# Side-chain substitutions in a minibinder against NADH-quinone oxidoreductase subunit E

The site on bacterial NADH-quinone oxidoreductase subunit E posed a problem of mixed chemistry. Aromatic and aliphatic side chains lay among charges of both signs, so a binder had to cover greasy surface while accommodating the polar groups around it. The starting minibinder, 63 residues long, met this surface with two helices. All structures and binding effects described here were computed, and experiment might contradict them.

Target sequence: MKVSFSPKALKEFNSFEGLFDNPKSRLLPTLHLAQREFGHLSTEVIDYVAALLNLPSAKVMQVASFYTMLHKKSVGKYEVTICTNITCAMMKSRELLAHTLKKLNVKEKDMTQDKKFTIRREECLGACDKAPALRINDTYYYNVTPEKLDKILESLPS

Starting binder sequence: DRIELLKELIKMTEQDIKNLKKNVRETKHKDKSKYKRYMRLLRESQRDLIELRRKLIEEIANQ

Predicted structure:
Amino acid sequence: MKVSFSPKALKEFNSFEGLFDNPKSRLLPTLHLAQREFGHLSTEVIDYVAALLNLPSAKVMQVASFYTMLHKKSVGKYEVTICTNITCAMMKSRELLAHTLKKLNVKEKDMTQDKKFTIRREECLGACDKAPALRINDTYYYNVTPEKLDKILESLPS
Amino acid sequence: DRIELLKELIKMTEQDIKNLKKNVRETKHKDKSKYKRYMRLLRESQRDLIELRRKLIEEIANQ
Repeated sequence: MKVSFSPKALKEFNSFEGLFDNPKSRLLPTLHLAQREFGHLSTEVIDYVAALLNLPSAKVMQVASFYTMLHKKSVGKYEVTICTNITCAMMKSRELLAHTLKKLNVKEKDMTQDKKFTIRREECLGACDKAPALRINDTYYYNVTPEKLDKILESLPS
Repeated sequence: DRIELLKELIKMTEQDIKNLKKNVRETKHKDKSKYKRYMRLLRESQRDLIELRRKLIEEIANQ
């Protein structure tokens, strides 16, 4: 098994040199790129990124461990992140989380059987004034009721 | 040291965000493809900064 970036991904990786002044600054965008390319950051992917950046694999793993959006195991096509901080909890975000897990028949951080969804919680999405908030991949949704969530999930292509 | 590493990453990410904001402004009306890519990188860096700051607070609290 051999992990390598596609030509398109290599072009993006090579562009980081002009965008990030410090070589260590390129680690994080490279990890995000690798996650988009490979789905998650397996040990093999971590080793590959480390080799590309001439960094120890242990250092790369340590940095990757700081970020909950960097997945060390396979996740669904859509990662639904529900804000559960105290303000969002007061606006029933825990009920929204429970609704979502039941509707999709999945445990937190596990992948649905069709590989479409993974559901997780995060303490703060930076949108507490618009609670309950959630994020699906890179898109934020605000004032989300269970009914609104159902419609959002139904709208996402397979 | 984990706390020292986190502080270093935060400073670097803050600087990266400043640079990316400049790149976004400079490409917005000149190169749609670069603009979209830089916006994605900016959003990633902003999320990274939030996570780093949260993790630093957690690590300090656990000492």

The binder's first helix ran past target F66, V63, S25 and F20, and its second past target F16, R36, H32 and Y67. Each design was built on and compared with the incumbent, the best design up to that point.

## 1. Position 22

K to R at position 22 left predicted binding essentially unchanged. Neither side chain made a lasting contact with the target from this spot on the first helix, and the charge stayed positive. The starting design remained the incumbent.

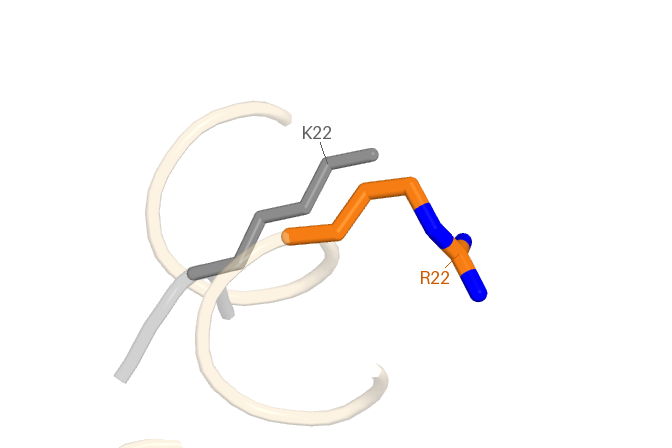
K to R at binder position 22, with the old side chain in gray and the new in orange; target residues, blue in these close-ups, are too distant to appear here. Each close-up shows one of several predicted models, with close polar atoms joined by dashes; the text follows the consensus of the predictions, so the two can differ.

## 2. Positions 40 and 54

R to K at position 40, together with R to L at position 54, had no clear predicted effect. On the second helix, binder R40 had formed a salt bridge with target E12 while sitting near the positive target R36. Lysine lost the bridge and kept the unfavorable neighbor. Leucine gave up the glancing contacts of binder R54 with target T68, E123 and C124. Elsewhere, binder R47 reached target M69 and binder E51 bonded to the backbone of target T68, possibly offsetting the losses. Neither substitution was kept.

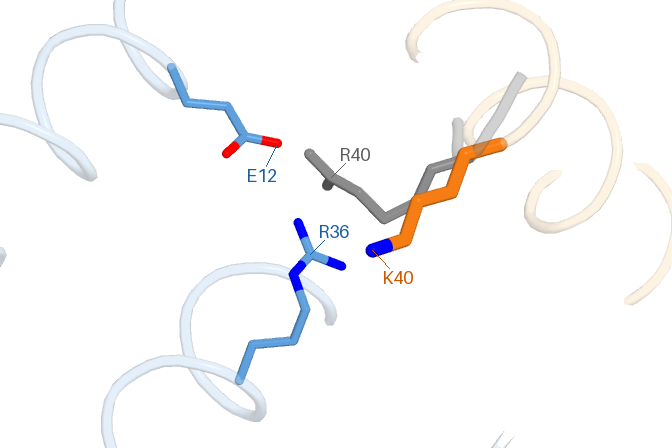
R to K at binder position 40, with target E12 and R36.

## 3. Position 37

With R to H at position 37, the design was predicted to bind about as tightly as the incumbent. Arginine had only grazed target E12 from the second helix, whereas histidine rested against it. The closer contact brought no evident benefit and was not adopted.

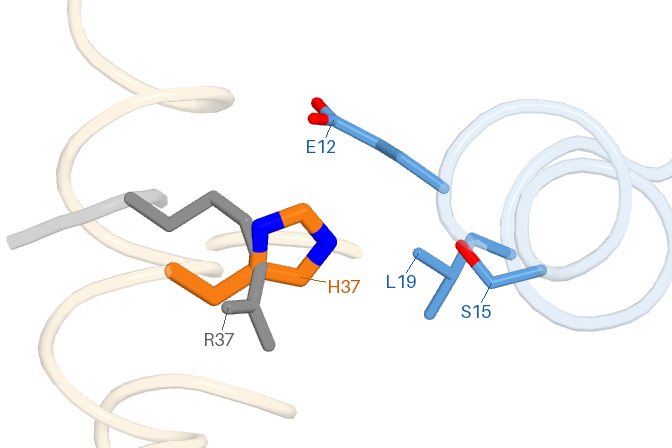
R to H at binder position 37, with target E12, S15 and L19.

## 4. Position 41

L to V at position 41 was neutral in the prediction. Leucine, on the second helix, had lain against target F16 and F20, and the shorter valine reached only F20. A smaller hydrophobic group apparently sufficed, but the incumbent stood.

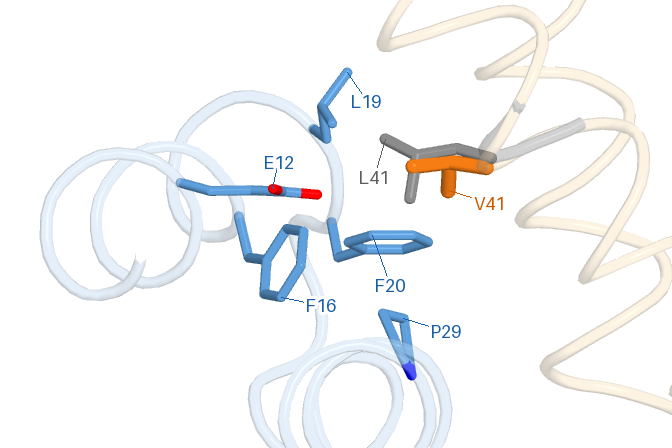
L to V at binder position 41, with target residues including F16 and F20.

## 5. Position 54

R to H at position 54 made no appreciable difference to predicted binding. Histidine settled against target C124, which arginine had merely brushed, while binder R2 lost contact with target F66. Trading these peripheral contacts gave no reason to replace the incumbent.

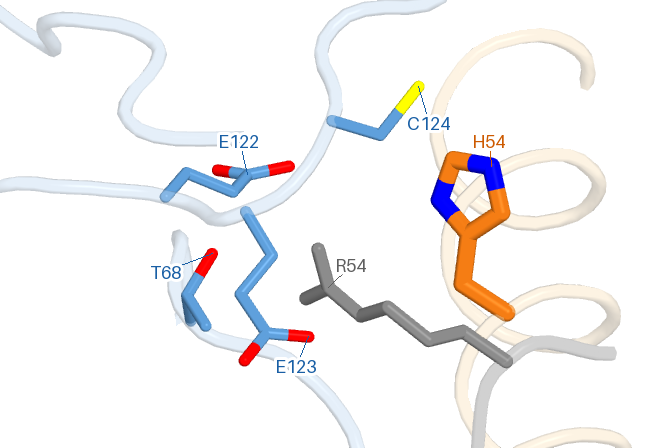
R to H at binder position 54, with target T68, E122, E123 and C124.

## 6. Position 40

For R to E at position 40, the predicted effect was negligible. The charge reversal removed both the salt bridge to target E12 and the positive charge beside target R36, and glutamate found no stable partner. Binder R47 also ceased to sit near the like-charged target R135. Lost attraction and relieved repulsion may have roughly cancelled, and arginine stayed.

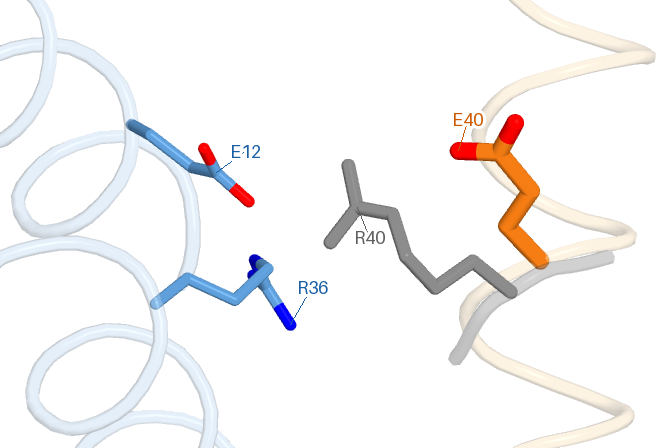
R to E at binder position 40, with target E12 and R36.

## 7. Positions 6 and 51

The design combining L to Y at position 6 with E to L at position 51 was predicted to bind more weakly. Tyrosine, on the first helix, touched target F66 as leucine had. On the second helix, binder E51 had contacted target Y67 and M69 and hydrogen-bonded to T68, although it lay near the negative E122. Leucine retained only the Y67 contact.

Binder L9 also came away from target V63 and F66, and binder D48 no longer lay against target Y67. The lost hydrogen bond or the bulkier ring could have unsettled this region, but the pairing left the cause open. Both substitutions were dropped.

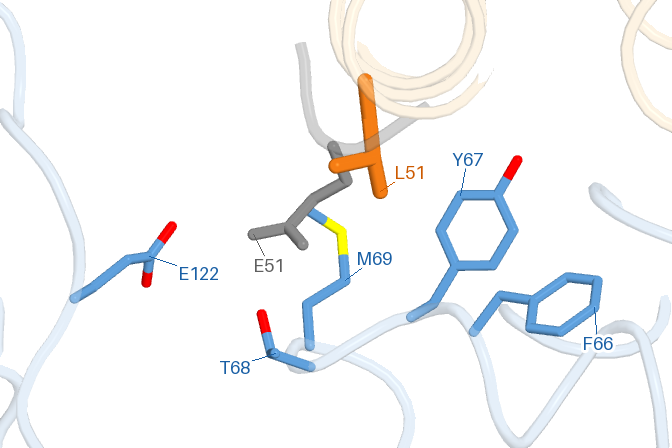
E to L at binder position 51, with target F66, Y67, T68, M69 and E122.

## 8. Position 45

Predicted binding held steady after S to A at position 45. Serine had just skimmed target F20 from the second helix, and alanine made no persistent contact. The hydroxyl seemed dispensable, and the starting design remained the incumbent.

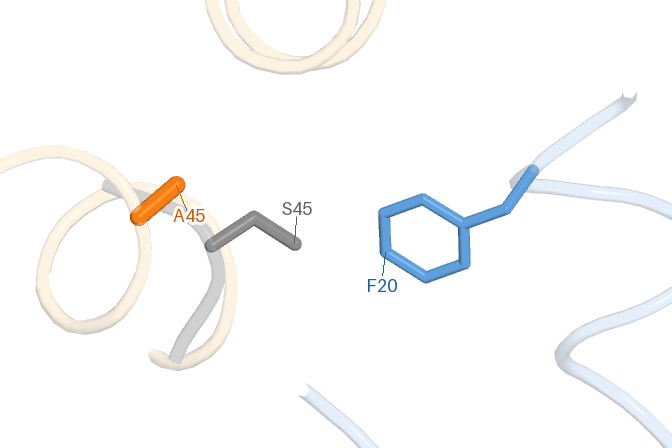
S to A at binder position 45, beside target F20.

## 9. Position 16

D to N at position 16 had a large positive predicted effect. Aspartate, on the first helix, had lain against target F20 and hydrogen-bonded to target S25. Asparagine kept the F20 contact and bonded to the backbone of S25. The two side chains are nearly the same size, but an amide is uncharged and can donate hydrogen bonds as well as accept them. It probably cost less to strip of water beside an aromatic ring.

Binder N19 also gained a hydrogen bond to the backbone of target L19, binder N23 met the same leucine, and binder L5 reached target V63, although binder L41 left target F20. This design became the incumbent, carrying N16 forward.

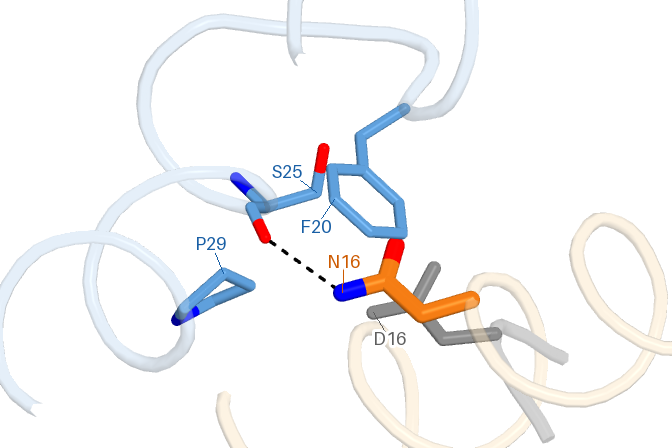
D to N at binder position 16, with target F20, S25 and P29.

## 10. Position 5

L to A at position 5 produced a design predicted to bind much like the new incumbent. Leucine had covered target Q62, V63 and F66 from early in the first helix, while alanine touched only F66. Binder E8 gained a salt bridge to target K59, and a backbone hydrogen bond between binder D48 and target Y67 disappeared. The leucine seemed less important than its contacts suggested, but it was retained.

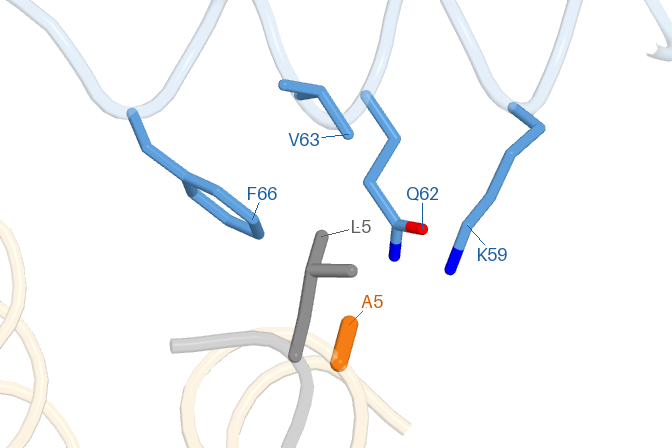
L to A at binder position 5, with target K59, Q62, V63 and F66.

## 11. Position 2

The predicted effect of R to N at position 2 was neutral. Asparagine preserved arginine's contact with target F66 and added a hydrogen bond to target Q62, while binder L5 reached target K59. At the tip of a helix, such a bond may do little more than replace one with water. The incumbent stood.

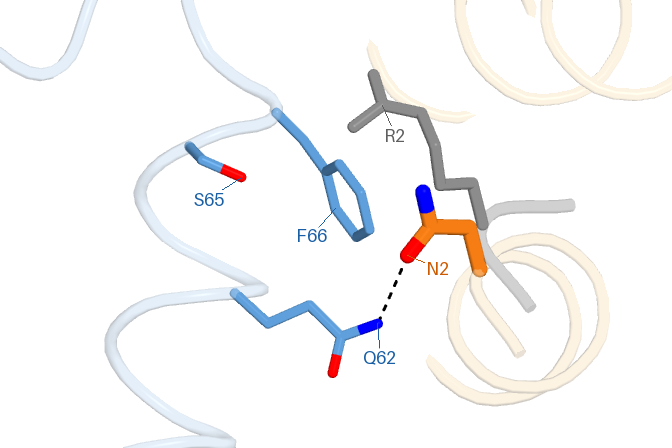
R to N at binder position 2, with target Q62, S65 and F66.

## 12. Position 41

With L to P at position 41, the design was predicted to bind far more weakly. Leucine had rested on target F16, whereas proline only grazed F20. Binder R40 moved against target R36, binder N19 and N23 lost their hold on target L19, and binder R2 left target F66.

Valine had lacked the F16 contact without penalty in the starting design, so that loss was an unlikely explanation by itself. Proline cannot donate a helical backbone hydrogen bond, and it probably distorted the second helix. It was discarded.

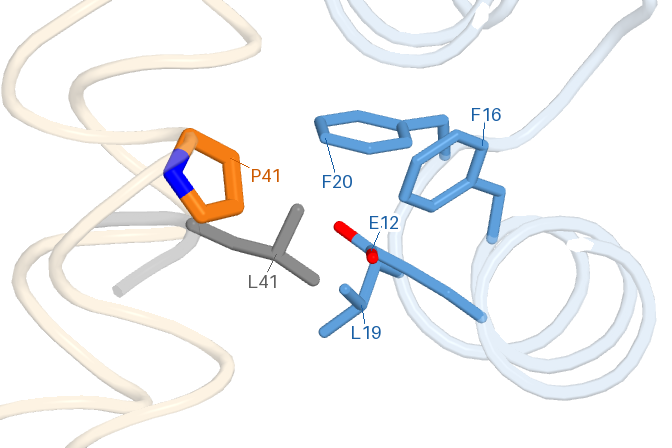
L to P at binder position 41, with target E12, F16, L19 and F20.

## 13. Position 38

Y to T at position 38 scarcely altered predicted binding. The tyrosine had extended from the second helix to target L19, which the smaller threonine did not reach. That contact appeared optional, and the incumbent was unchanged.

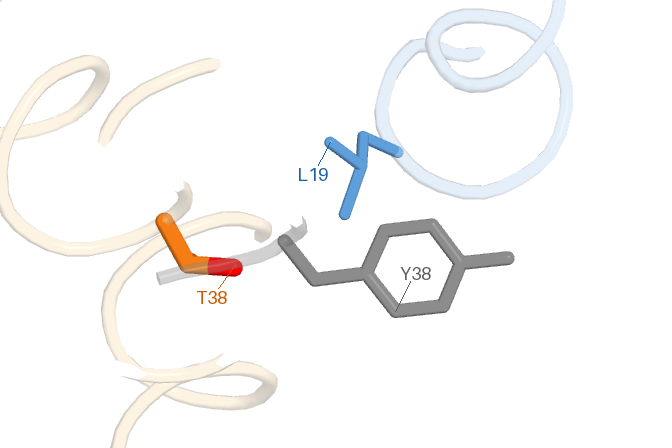
Y to T at binder position 38, beside target L19.

## 14. Position 54

After R to S at position 54, predicted binding was again level with the incumbent's. Both side chains only brushed target E123, suggesting that arginine's length and charge contributed little here. Serine was not carried forward.

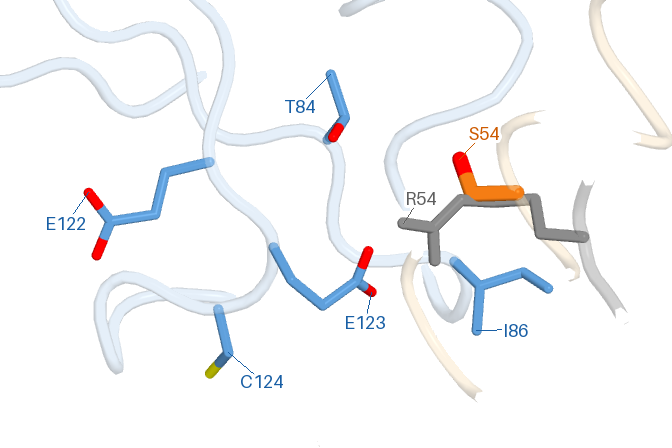
R to S at binder position 54, with target residues including E122, E123 and C124.

## 15. Position 37

R to T at position 37 brought neither a predicted gain nor a loss. In this incumbent, arginine lay against target E12 and hydrogen-bonded to target S15. Threonine gave up both interactions, which implied that they were worth little. Arginine stayed.

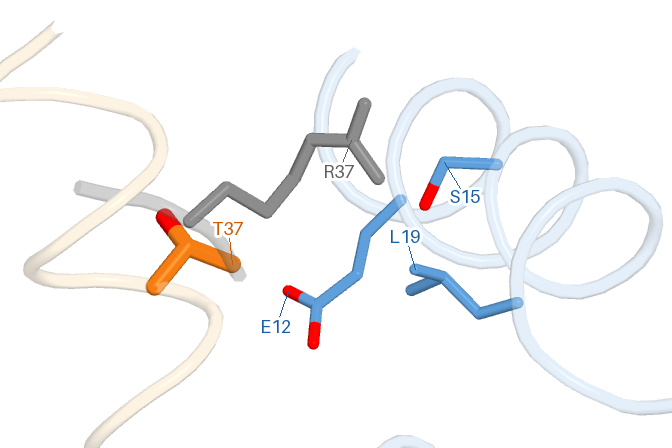
R to T at binder position 37, with target E12, S15 and L19.

## 16. Positions 9 and 54

L to K at position 9, combined with R to V at position 54, had a strongly negative predicted effect. The complex could not be modelled with confidence, so no new contacts could be assigned. Binder L9 had nestled against target V63 and F66, whereas binder R54 had only skimmed target E123.

Position 54 had already tolerated several side chains, making a charge forced into the hydrophobic patch the likelier cause, although lysine was never tested alone. Neither substitution was kept.

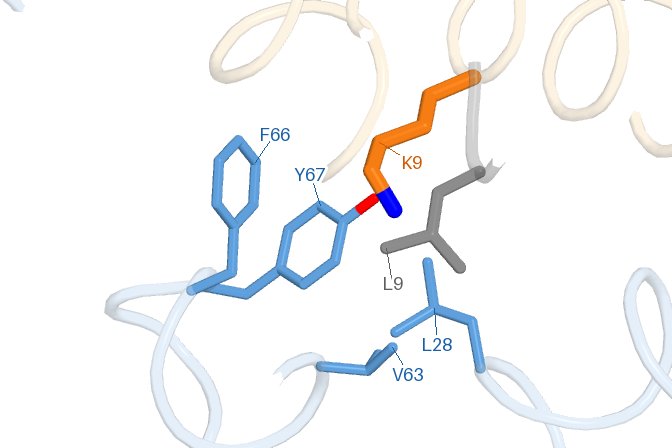
L to K at binder position 9, with target L28, V63, F66 and Y67.

## 17. Position 40

R to F at position 40 gave a design predicted to bind more tightly. Phenylalanine surrendered the salt bridge to target E12 and lay against target R36, replacing a repulsive pairing with a ring that could suit arginine's flat, positive end. Lysine and glutamate had not helped in earlier designs, so the gain plausibly came from this packing as well as from removing the charge.

Binder R2 lost target F66, and the backbone hydrogen bond between binder D48 and target Y67 lapsed. The new incumbent carried N16 and F40.

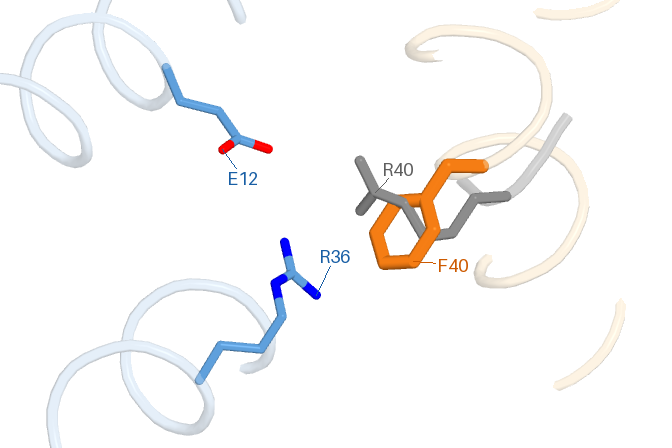
R to F at binder position 40, with target E12 and R36.

## 18. Position 5

No clear predicted change followed L to D at position 5. Aspartate exchanged leucine's contacts with target Q62, V63 and F66 for a salt bridge to target K59, and binder R2 returned to F66. Like alanine before it, aspartate suggested a forgiving position at the edge of the hydrophobic patch. Leucine was retained.

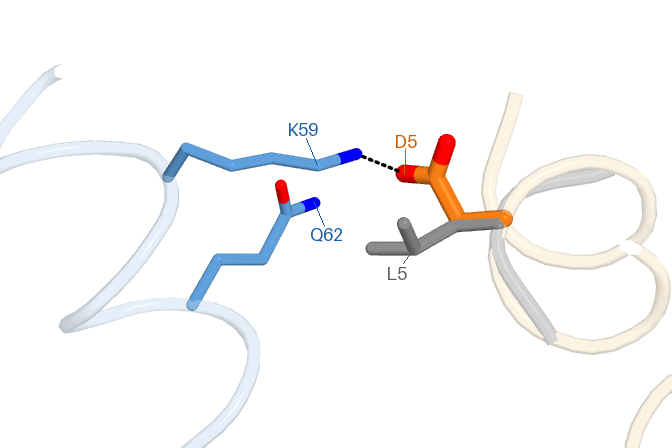
L to D at binder position 5, with target K59 and Q62 and the old binder overlaid on the new pose.

## 19. Positions 12 and 55

For M to H at position 12 together with K to Q at position 55, the predicted effect was positive. On the first helix, histidine kept methionine's contacts with target K24 and S25 and added a hydrogen bond to S25. On the second, lysine had only grazed target F66. Glutamine lay against target Y67 and hydrogen-bonded to the backbone of F66 and to both the backbone and side chain of T68.

Binder R2 regained target F66 and the backbone bond between binder D48 and target Y67 returned, while binder E8 stopped resting against target K24. Both new side chains plausibly satisfied polar groups on the target, but neither could be credited separately. Both were kept.

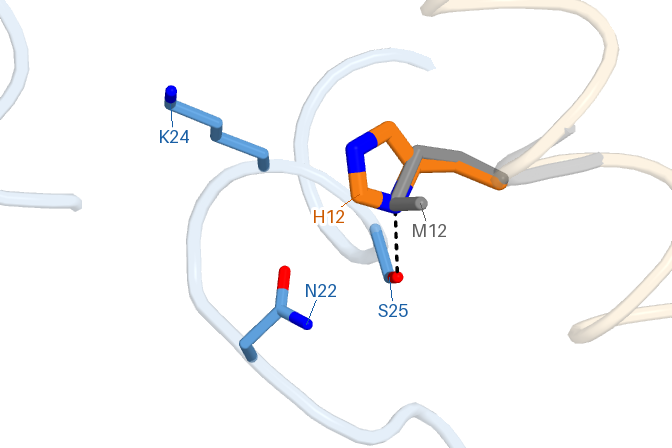
M to H at binder position 12, with target N22, K24 and S25.

## The resulting design

The best design overall carried H12, N16, F40 and Q55. It was predicted to bind far more tightly than the starting binder, with a confidently modelled interface.

Final binder sequence: DRIELLKELIKHTEQNIKNLKKNVRETKHKDKSKYKRYMFLLRESQRDLIELRRQLIEEIANQ

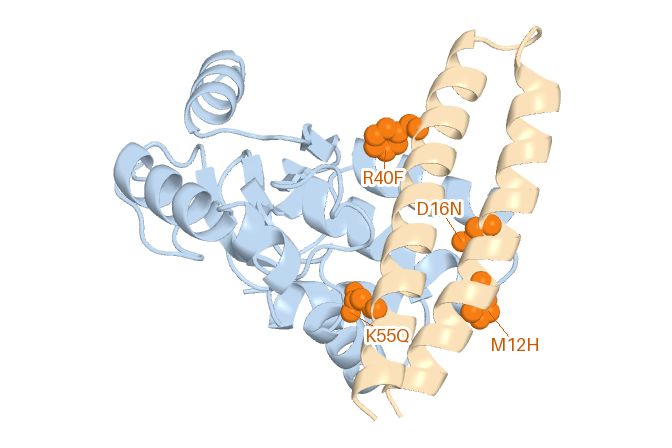
The final complex, with the target in pale blue, the binder in pale orange and the side chains that differ from the start as orange spheres.

## What the target wanted from a binder

The predictions favored a hydrophobic anchor accompanied by uncharged hydrogen-bonding groups. The clearest preference was for an amide over a carboxylate at binder position 16, beside target F20 and S25. An aromatic ring at position 40 suited target R36. Histidine at 12 and glutamine at 55 were favored as a pair, engaging target S25 and the stretch from F66 to T68.

Binder L9, against target L28, V63 and F66, appeared to be the anchor, and binder L6 and E51 seemed worth preserving, though this evidence came from paired substitutions. Position 41 accepted leucine or valine. Binder L20, E44, D48 and L52 contacted target F20, R36, H32 and Y67 respectively, but were never varied.

Binder positions 2, 5, 22, 37, 38, 45 and 54 tolerated substitution without predicted gain. The predictions argued against proline within the second helix, against a negative charge at position 16 and, less certainly, against a positive charge at position 9.